# Designing a miniprotein binder for alkylmercury lyase

Target, alkylmercury lyase: MKLAPYILELLTSVNRTNGTADLLVPLLRELAKGRPVSRTTLAGILDWPAERVAAVLEQATSTEYDKDGNIIGYGLTLRETSYVFEIDDRRLYAWCALDTLIFPALIGRTARVSSHCAATGAPVSLTVSPSEIQAVEPAGMAVSLVLPQEAADVRQSFCCHVHFFASVPTAEDWASKHQGLEGLAIVSVHEAFGLGQEFNRHLLQTMSSRTP

Starting binder: MIFYVADIFRDGKNVLRIISRSKKKVEKEAEILRKNGVKVKVREATLRQIAEEAGLGFVVIYIDDKGNFYKYDFMDLIYLYIYILYKEIKEAKR

Computed backbone of the complex, before any changes:
């Protein structure tokens, strides 16, 4: 497929409302309360027309809904996954390992995170606050990174290939058996958290500088 | 790390971006789009500038070194940004 014809077609339908980034943090904070989020509630919080919320959500094609059309997930989810994200004794979930490291700073809350090593099934856990990680068990915990390939496959592949591992050597052994994944890399959980902090810093600065 | 960005405009607003490490690939697509009446501006951007712009929520097309292209929604852009940041850090240690 050639890119220019694809872009020309896309330009006839692309949502001209710039707002997905402005929607993320308010949506995550509402989801963190542990209940489905209605489009009406979200529109009220953002002070947006309902049609703008609908248009921006159409660009967020991976968003999860319940049968009533309420939002139950966007990175942070009420739907059970392998990535437990517990806040104030509320059991929530995340789509991938990296989400659990990013979201605490965005929502302003500390989370107890637990999962299993993707290679061995061994339990892993840590506490993630806006500014640090603590109680990392096992201490050598690692995270996989990949070059994203396509948005639609994220939910079908159970979010992505971004997992926790019990250790860097265990993760590297797993990676040697998955060389078909483009850009596959293994980092320590501390390195992954640092990358997430850098992203969060830029996101929050961008939102602050755009406030009227 | 330097990226090349084609900003694509509709009705005076930046609605879509093409991003690549390859200047040639970005300029090629920009030329084709301009021939079809699309307003396109090409610029250089550092990884830091790309990171700062990621929160703007634009539709992004990434062209890899092989010439494959990918359309990202916002969560995919977060993951792409973090991957690009990882690569930036690895290059700085060379």
């Amino acid at each position: 497929m050639k890119l220019a014809p694809y872009i020309l077609e896309l330009l006839t339908s692309v949502n001209r409302t710039n707002g997905t980034a402005d929607l993320l943090v308010p949506l995550l904070r509402e989801l963190a309360k542990g209940r489905p989020v209605s489009r009406t509630t979200l529109a009220g919080i953002l002070d947006w027309p309902a049609e703008r919320v609908a248009a921006v959500l159409e660009q967020a094609t991976s968003t999860e809904y319940d049968k009533d059309g309420n939002i139950i997930g966007y990175g942070l989810t009420l739907r059970e996954t392998s990535y437990v994200f517990e806040i104030d004794d509320r059991r929530l979930y995340a789509w991938c390992a990296l989400d659990t490291l990013i979201f605490p700073a965005l929502i302003g809350r500390t989370a107890r995170v637990s999962s299993h090593c993707a290679a061995t099934g061994a339990p892993v856990s840590l506490t993630v606050s806006p500014s640090e990680i603590q109680a990392v068990e096992p201490a050598g915990m690692a995270v996989s990174l990949v070059l994203p390939q396509e948005a639609a496959d994220v939910r079908q592949s159970f979010c992505c290939h971004v997992h926790f591992f019990a250790s860097v050597p265990t993760a590297e052994d797993w990676a040697s058996k998955h060389q078909g994944l483009e850009g596959l890399a293994i980092v320590s959980v501390h390195e992954a958290f640092g990358l997430g902090q850098e992203f969060n810093r830029h996101l929050l600065q961008t939102m602050s500088s755009r406030t009227p | 790390m330097i990226f090349y960005v084609a900003d694509i405009f509709r009705d005076g607003k930046n609605v879509l971006r093409i991003i690549s490490r390859s200047k040639k690939k970005v300029e090629k697509e920009a030329e084709i789009l301009r021939k079809n009446g699309v307003k396109v501006k090409v610029r250089e951007a550092t990884l830091r500038q790309i990171a700062e712009e990621a929160g703007l929520g634009f539709v992004v097309i990434y062209i890899d070194d092989k010439g494959n292209f990918y359309k990202y929604d916002f969560m995919d852009l977060i993951y792409l940004y973090i991957y690009i940041l990882y690569k930036e850090i690895k290059e700085a240690k060379r």

All structures and binding effects described here are computational predictions, and none has been tested by experiment.

## Design 1

We begin with p.Arg10Leu and p.Phe74His, and predicted affinity is essentially unchanged. In the binder's first strand, Leu10 gives up arginine's hydrogen bond to the backbone of target Leu11 and rests against target Arg16. In the third helix, His74 loses phenylalanine's contacts with target Ala21 and Leu24, but hydrogen-bonds to Thr20 and reaches Val56, Gln59 and Ala60. These exchanges may offset each other. We keep the starting binder.

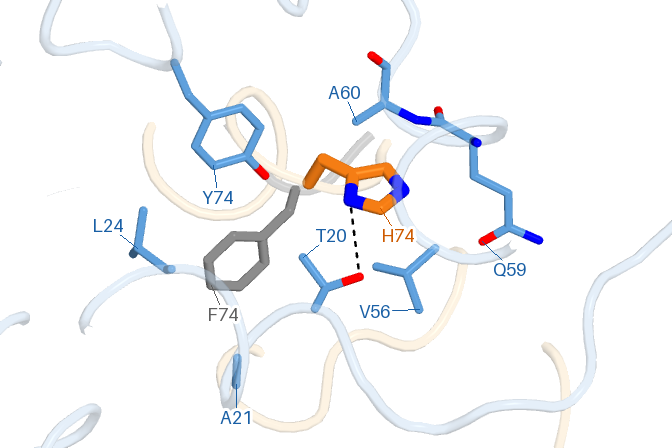
The replacement p.Phe74His near target Thr20, Leu24 and Gln59, with the old side chain gray, the new one orange and target residues blue. Here and below, any dashes link polar atoms that lie close in one sampled model; some don't hold up in repeat predictions, and the text doesn't count them.

## Design 2

Next, p.Leu56His and p.Ile89Asp are predicted to be tolerated. Binder position 56, in the second helix, only grazes the target around Asn18 with either side chain. Ile89 is similarly peripheral, and aspartate there sits near the like charge of target Glu191. Any repulsion may be balanced by new hydrogen bonds elsewhere, to target Ser157 and His202. Neither replacement is kept.

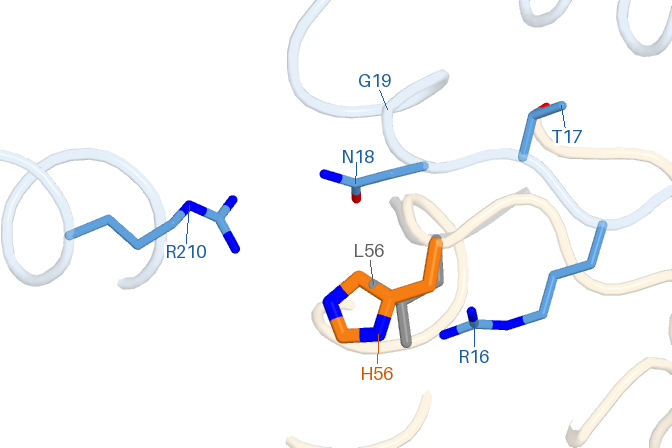
The replacement p.Leu56His near target Arg16, Asn18 and Arg210, with the old binder overlaid on the new pose.

## Design 3

The combination of p.Ile63Phe, p.Asp64Asn, p.Phe69Arg and p.Asp73Thr is predicted to impair binding. The binder moves, and its strand positions 63 and 69 let go of the target's N-terminal region, where both touched Leu3 and Phe69 also covered Met1, Lys2 and Tyr6. Asn64 removes a charge close to target Glu182, while Thr73 stays marginal. Lost hydrophobic contact is a plausible cause, but we cannot single out one replacement. The starting binder stays.

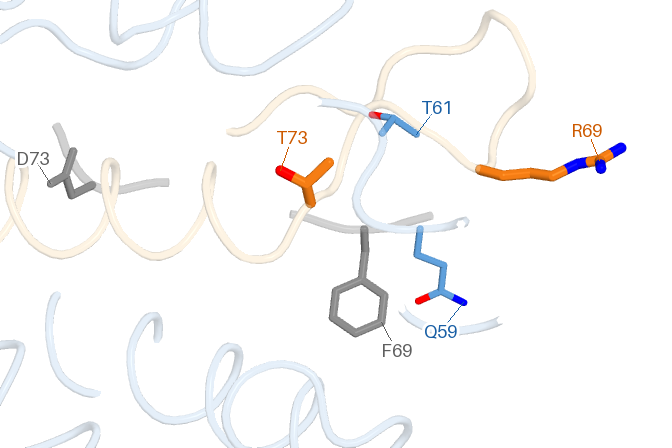
The replacements p.Phe69Arg and p.Asp73Thr with target Gln59 and Thr61, the old binder overlaid on the new pose.

## Design 4

With p.Asp11Glu, p.Leu33Glu, p.Ile63Val and p.Asp76Met, predicted affinity holds level. Binder position 11 remains clear of the target. As the binder repositions, Glu33 loses leucine's contacts with target Ala4, Ile7 and Leu8, and Val63 leaves target Leu3. In the third helix, Met76 adds target Pro148 to the existing Val154 contact, a nonpolar pairing that may compensate. We set these aside.

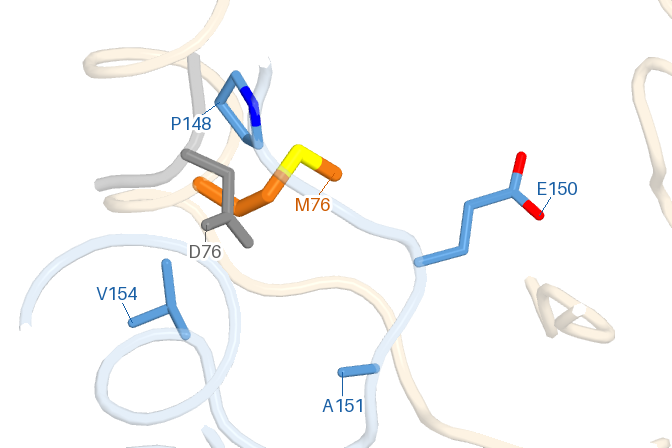
The replacement p.Asp76Met beside target Pro148 and Val154.

## Design 5

Now take p.Arg10Ile, p.Ile18Leu, p.Glu52Gln and p.Asp73Ser, which are expected neither to help nor to hurt. Binder Ile10 swaps a hydrogen bond for nonpolar contact with target Leu11, and Leu18 preserves the contacts with target Leu3 and Ile7. The backbone of binder Gln52 bonds to target Thr206, while Ser73 hardly engages. Arginine at binder position 10 again looks dispensable. Nothing is carried forward.

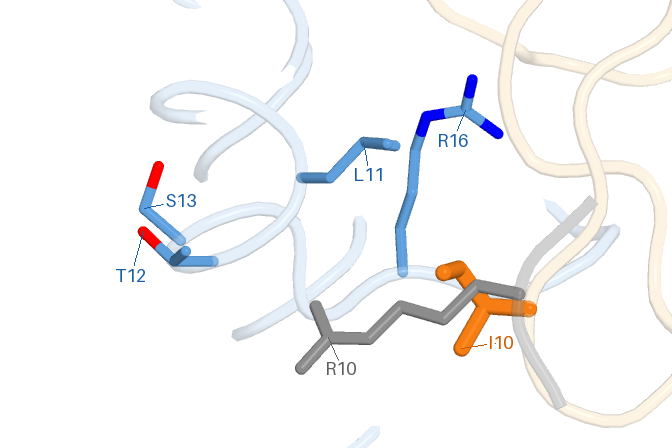
The replacement p.Arg10Ile near target Leu11 and Arg16.

## Design 6

For p.Asn36Trp, p.Ala51Thr, p.Asp76Tyr and p.Tyr86Phe, we see no real change in predicted affinity. The new rings reach farther: binder Trp36 adds target Pro5, and Tyr76 spreads along target Pro148, Gln149 and Glu150. Thr51 remains peripheral. Binder Phe86 meets the same target residues as tyrosine, Leu145, Ala185, Val187 and Leu195, suggesting that this hydrophobic patch has little need of the hydroxyl. The starting binder remains the best design so far.

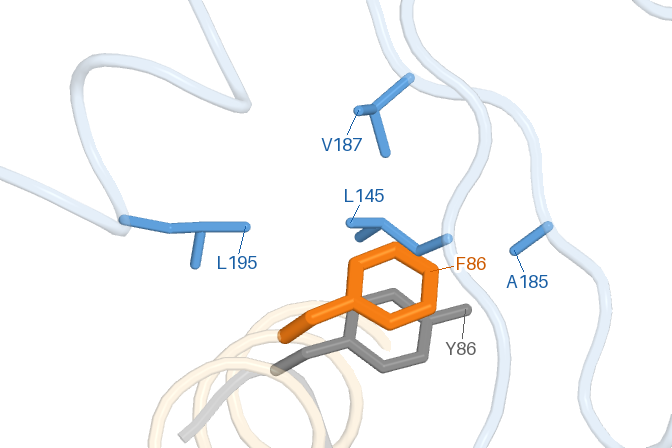
The replacement p.Tyr86Phe among target Leu145, Ala185, Val187 and Leu195.

## Design 7

The pair p.Arg48Phe and p.Leu85Lys leaves predicted affinity about where it was. Yet binder position 48 loses its salt bridge to target Glu198 and hydrogen bond to His202, and Lys85 only brushes target Leu195, which leucine lay against. Binder Asp73 gains hydrogen bonds to target Thr61, Ser62 and Tyr74. Either these compensate, or the lost contacts contribute little. We keep neither replacement.

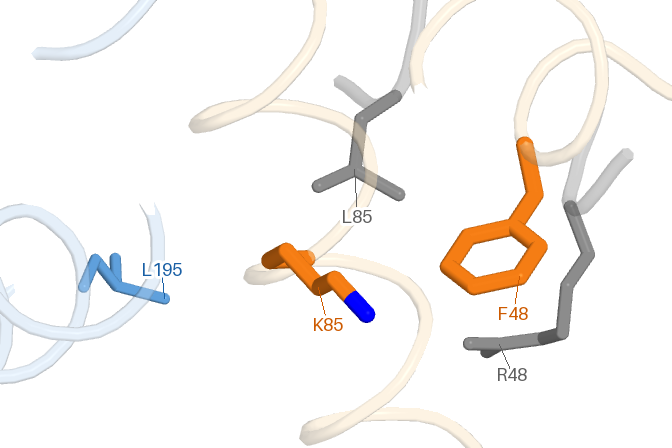
The replacements p.Arg48Phe and p.Leu85Lys with target Leu195, the old binder overlaid on the new pose.

## Design 8

Introducing p.Leu56Lys and p.Phe69Tyr has no appreciable predicted effect. Binder Lys56 stays at the fringe, near target Thr17 and Asn18. Tyr69 retains the ring's contacts with the target's N-terminal region and adds a hydrogen bond to the backbone of target Met1. Such a bond may gain little if it merely replaces one to water. The starting binder stands.

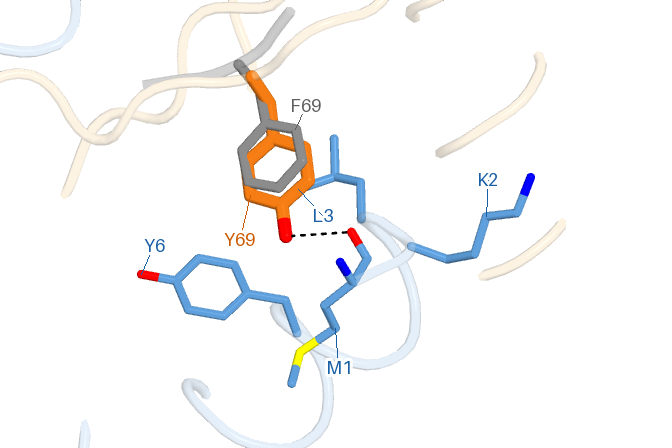
The replacement p.Phe69Tyr beside target Met1, Lys2, Leu3 and Tyr6, with the old binder overlaid on the new pose.

## Design 9

Here p.Ile61Val, p.Phe69Tyr, p.Tyr70His and p.Tyr72Arg are predicted to be neutral together. Binder Val61 trades target Leu3 and Tyr6 for Ile7, Tyr69 repeats its bond to target Met1, and His70 loses hold of target Gln149. In the following binder loop, Arg72 exchanges tyrosine's contact and hydrogen bond with target Pro148 for a salt bridge to Glu150. Gains and losses appear to cancel, and the set is dropped.

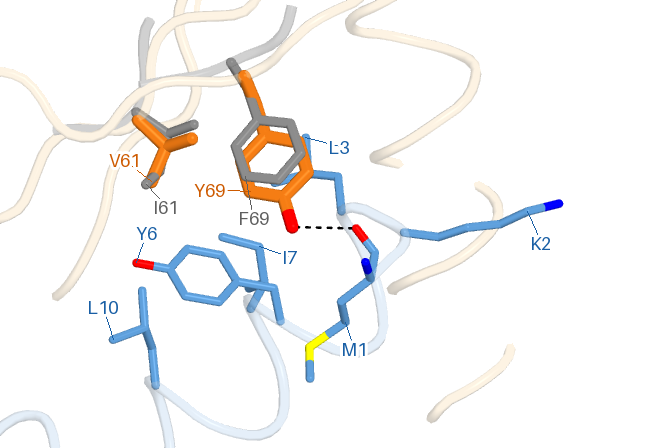
The replacements p.Phe69Tyr and p.Ile61Val near target Met1, Leu3, Tyr6 and Ile7, with the old binder overlaid on the new pose.

## Design 10

With p.Ala51Asn, p.Val59Met, p.Ile78Val and p.Tyr79Asn, predicted affinity decreases. Binder Asn51 stays marginal, Met59 switches from target Val14 to Leu10, and Val78 still meets target Phe199. In the third helix, Tyr79 touched target Cys96 and hydrogen-bonded to Asp99, whereas asparagine contacts only Phe158. The short side chain probably cannot fill the same space, making it the leading suspect, though it is not tested alone. We discard all four.

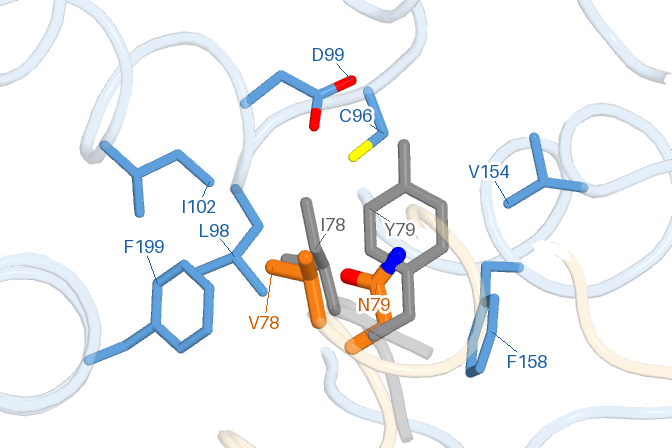
The replacements p.Tyr79Asn and p.Ile78Val near target Cys96, Asp99, Phe158 and Phe199.

## Design 11

The replacements p.Ile18Val and p.Ile78Leu are predicted to be tolerated. In the binder's second strand, the shorter Val18 loosens its contact with target Leu3 and Ile7. Binder Leu78 lies against target Phe199, as isoleucine and valine do, so that contact seems to accept several aliphatic shapes. We stay with the starting binder.

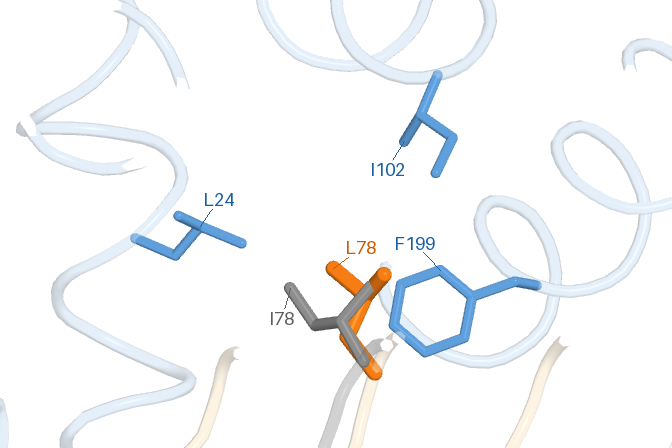
The replacement p.Ile78Leu near target Leu24, Ile102 and Phe199.

## Design 12

Combining p.Val59Phe, p.Phe69Ala, p.Asp76Glu and p.Tyr83His makes little difference to predicted affinity. Binder Ala69 retains only target Leu3, but Phe59 extends from target Val14 to Leu10, Thr17 and Gln59, perhaps making up for it. Binder Glu76 reaches target Pro148 and hydrogen-bonds to Ser157. His83 preserves tyrosine's contacts with target Val146 and Leu147 and its bond to the Gly183 backbone, suggesting that another polar ring can serve. None is retained.

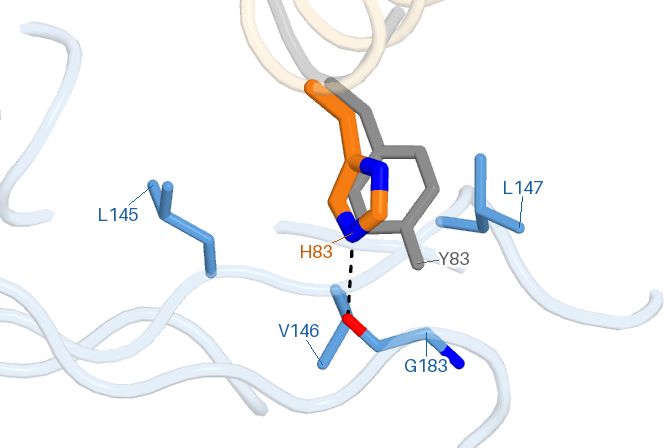
The replacement p.Tyr83His beside target Leu145, Val146, Leu147 and Gly183.

## Design 13

Predicted affinity stays much the same with p.Glu52Leu and p.Asp64Ala. Neither new side chain engages the target, although Ala64 removes the like charge near target Glu182. The binder shifts, losing its first strand's contacts with target Ile7 and Leu11 while its Asp73 bonds to target Thr61, Ser62 and Tyr74. Relieving that repulsion is apparently not enough. The starting binder is still the best design so far.

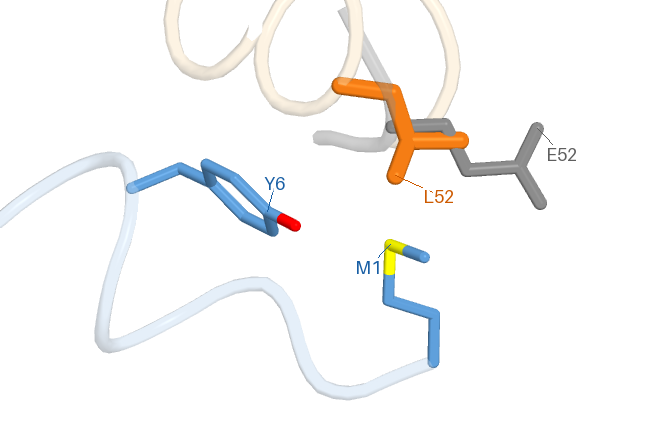
The replacement p.Glu52Leu with target Met1 and Tyr6, the old binder overlaid on the new pose.

## Design 14

With p.Tyr62Arg and p.Tyr72Arg, predicted affinity increases greatly. Binder Arg62, in the fourth strand, makes no lasting contact, where tyrosine skimmed target Leu147. Arg72 leaves target Pro148, touches Thr61 and forms a salt bridge with Glu150.

The whole binder also settles differently. Its Ile8 moves to target Leu3, Val15 meets target Leu147, and Lys13 pairs with target Glu182. Design 9 has the Glu150 bridge without a gain, so the benefit may come from this new arrangement, though we cannot apportion it between the arginines. Both are carried forward in the new best design so far.

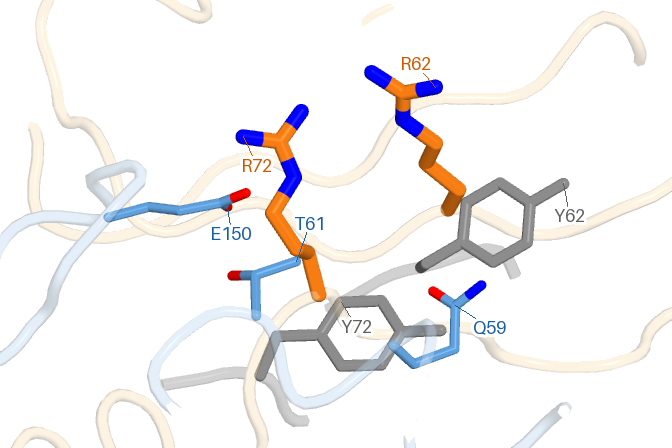
The replacements p.Tyr72Arg and p.Tyr62Arg with target Gln59, Thr61 and Glu150, the old binder overlaid on the new pose.

## Design 15

Added to design 14, p.Phe74Arg and p.Leu77Val are predicted to be severely damaging. In that design, binder Phe74 contacts target Leu11, Val14, Thr20 and Ala21, and Leu77 contacts target Ile7, Leu10 and Leu11. Arg74 offers only a backbone hydrogen bond to target Gln59, and Val77 disengages. The binder slips, recovering some starting contacts and losing the bridge to target Glu182. A charge and a shortened side chain probably suit this largely nonpolar surface poorly, although their effects are not separated. We keep design 14.

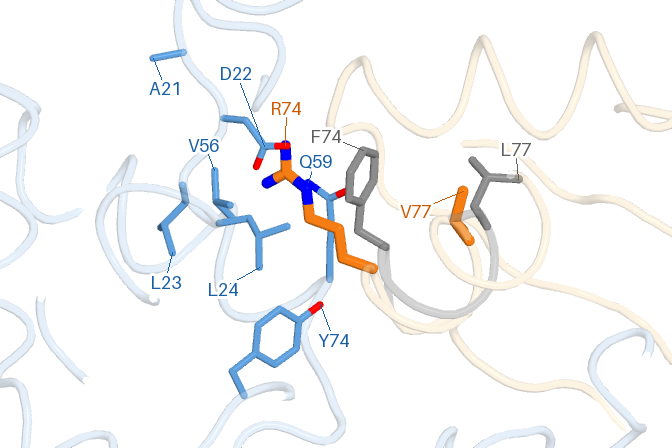
The replacements p.Phe74Arg and p.Leu77Val near target Ala21, Leu24 and Gln59.

## Design 16

Also built on design 14, p.Arg10His, p.Lys71Pro, p.Phe74Leu and p.Ala92Glu are predicted to improve binding. Binder His10 only grazes target Leu3. Pro71 gives up lysine's salt bridge to target Glu150, keeps Val14 and adds Gln59. Leu74 retains target Thr20, trades phenylalanine's other contacts for Leu24, and bonds backbone to backbone with Gln59. Arg74 makes that bond too, so leucine's nonpolar fit may matter more. Binder Glu92 reaches target Met1 and hydrogen-bonds to its backbone, where alanine made no contact. The credit belongs to the set, and all four are kept.

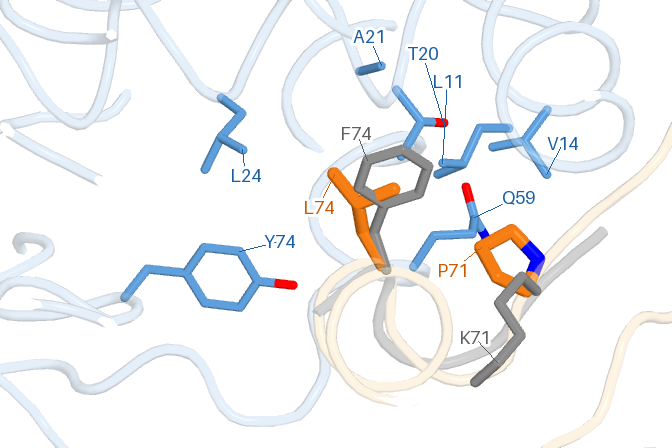
The replacements p.Phe74Leu and p.Lys71Pro near target Val14, Thr20, Leu24 and Gln59.

## What this target wants from a binder

Design 16 is the best overall, with predicted affinity far above that of the starting binder. It carries p.Arg10His, p.Tyr62Arg, p.Lys71Pro, p.Tyr72Arg, p.Phe74Leu and p.Ala92Glu.

Final binder: MIFYVADIFHDGKNVLRIISRSKKKVEKEAEILRKNGVKVKVREATLRQIAEEAGLGFVVIRIDDKGNFYPRDLMDLIYLYIYILYKEIKEEKR

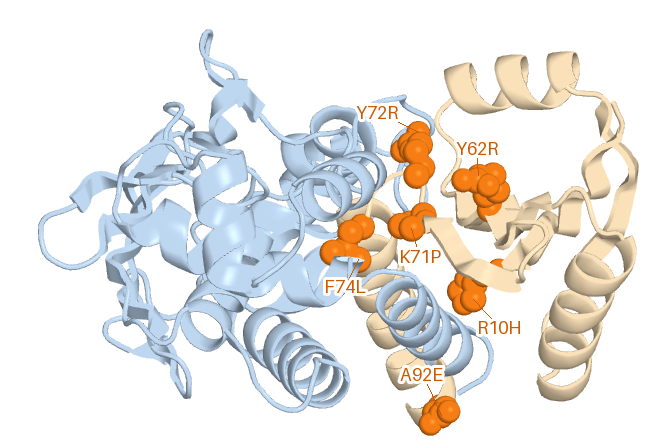
The final complex, with the target pale blue, the binder pale orange and the side chains that differ from the start as orange spheres.

The predictions favor an interface carried by the binder's third helix. They point to an uncharged side chain such as leucine at binder position 74, against target Thr20 and Leu24, and to leucine at 77, against target Ile7, Leu10 and Leu11. Aliphatic residues at binder positions 78 and 82 meet target Phe199. Binder Tyr79 supplies bulk and a hydrogen bond to target Asp99, a polar ring at 83 reaches the backbone of target Gly183, and an aromatic ring at 86 covers target Leu145, Val187 and Leu195.

Around this core, the models favor arginines at binder positions 62 and 72 together, with Arg72 ultimately bonding to the backbone of target Ala151. Binder Lys13 pairs with target Glu182, Asp73 bonds to target Thr61, Ser62 and Tyr74, and Glu88 and Glu92 engage the target's N-terminal backbone.

The predictions argue against arginine at binder position 74 combined with a shorter residue at 77, and more tentatively against shrinking Tyr79 or stripping hydrophobic contact from the strands without compensation. Extra contacts at the rim generally leave predicted affinity unchanged, while the largest predicted gain accompanies a change in how the whole binder sits.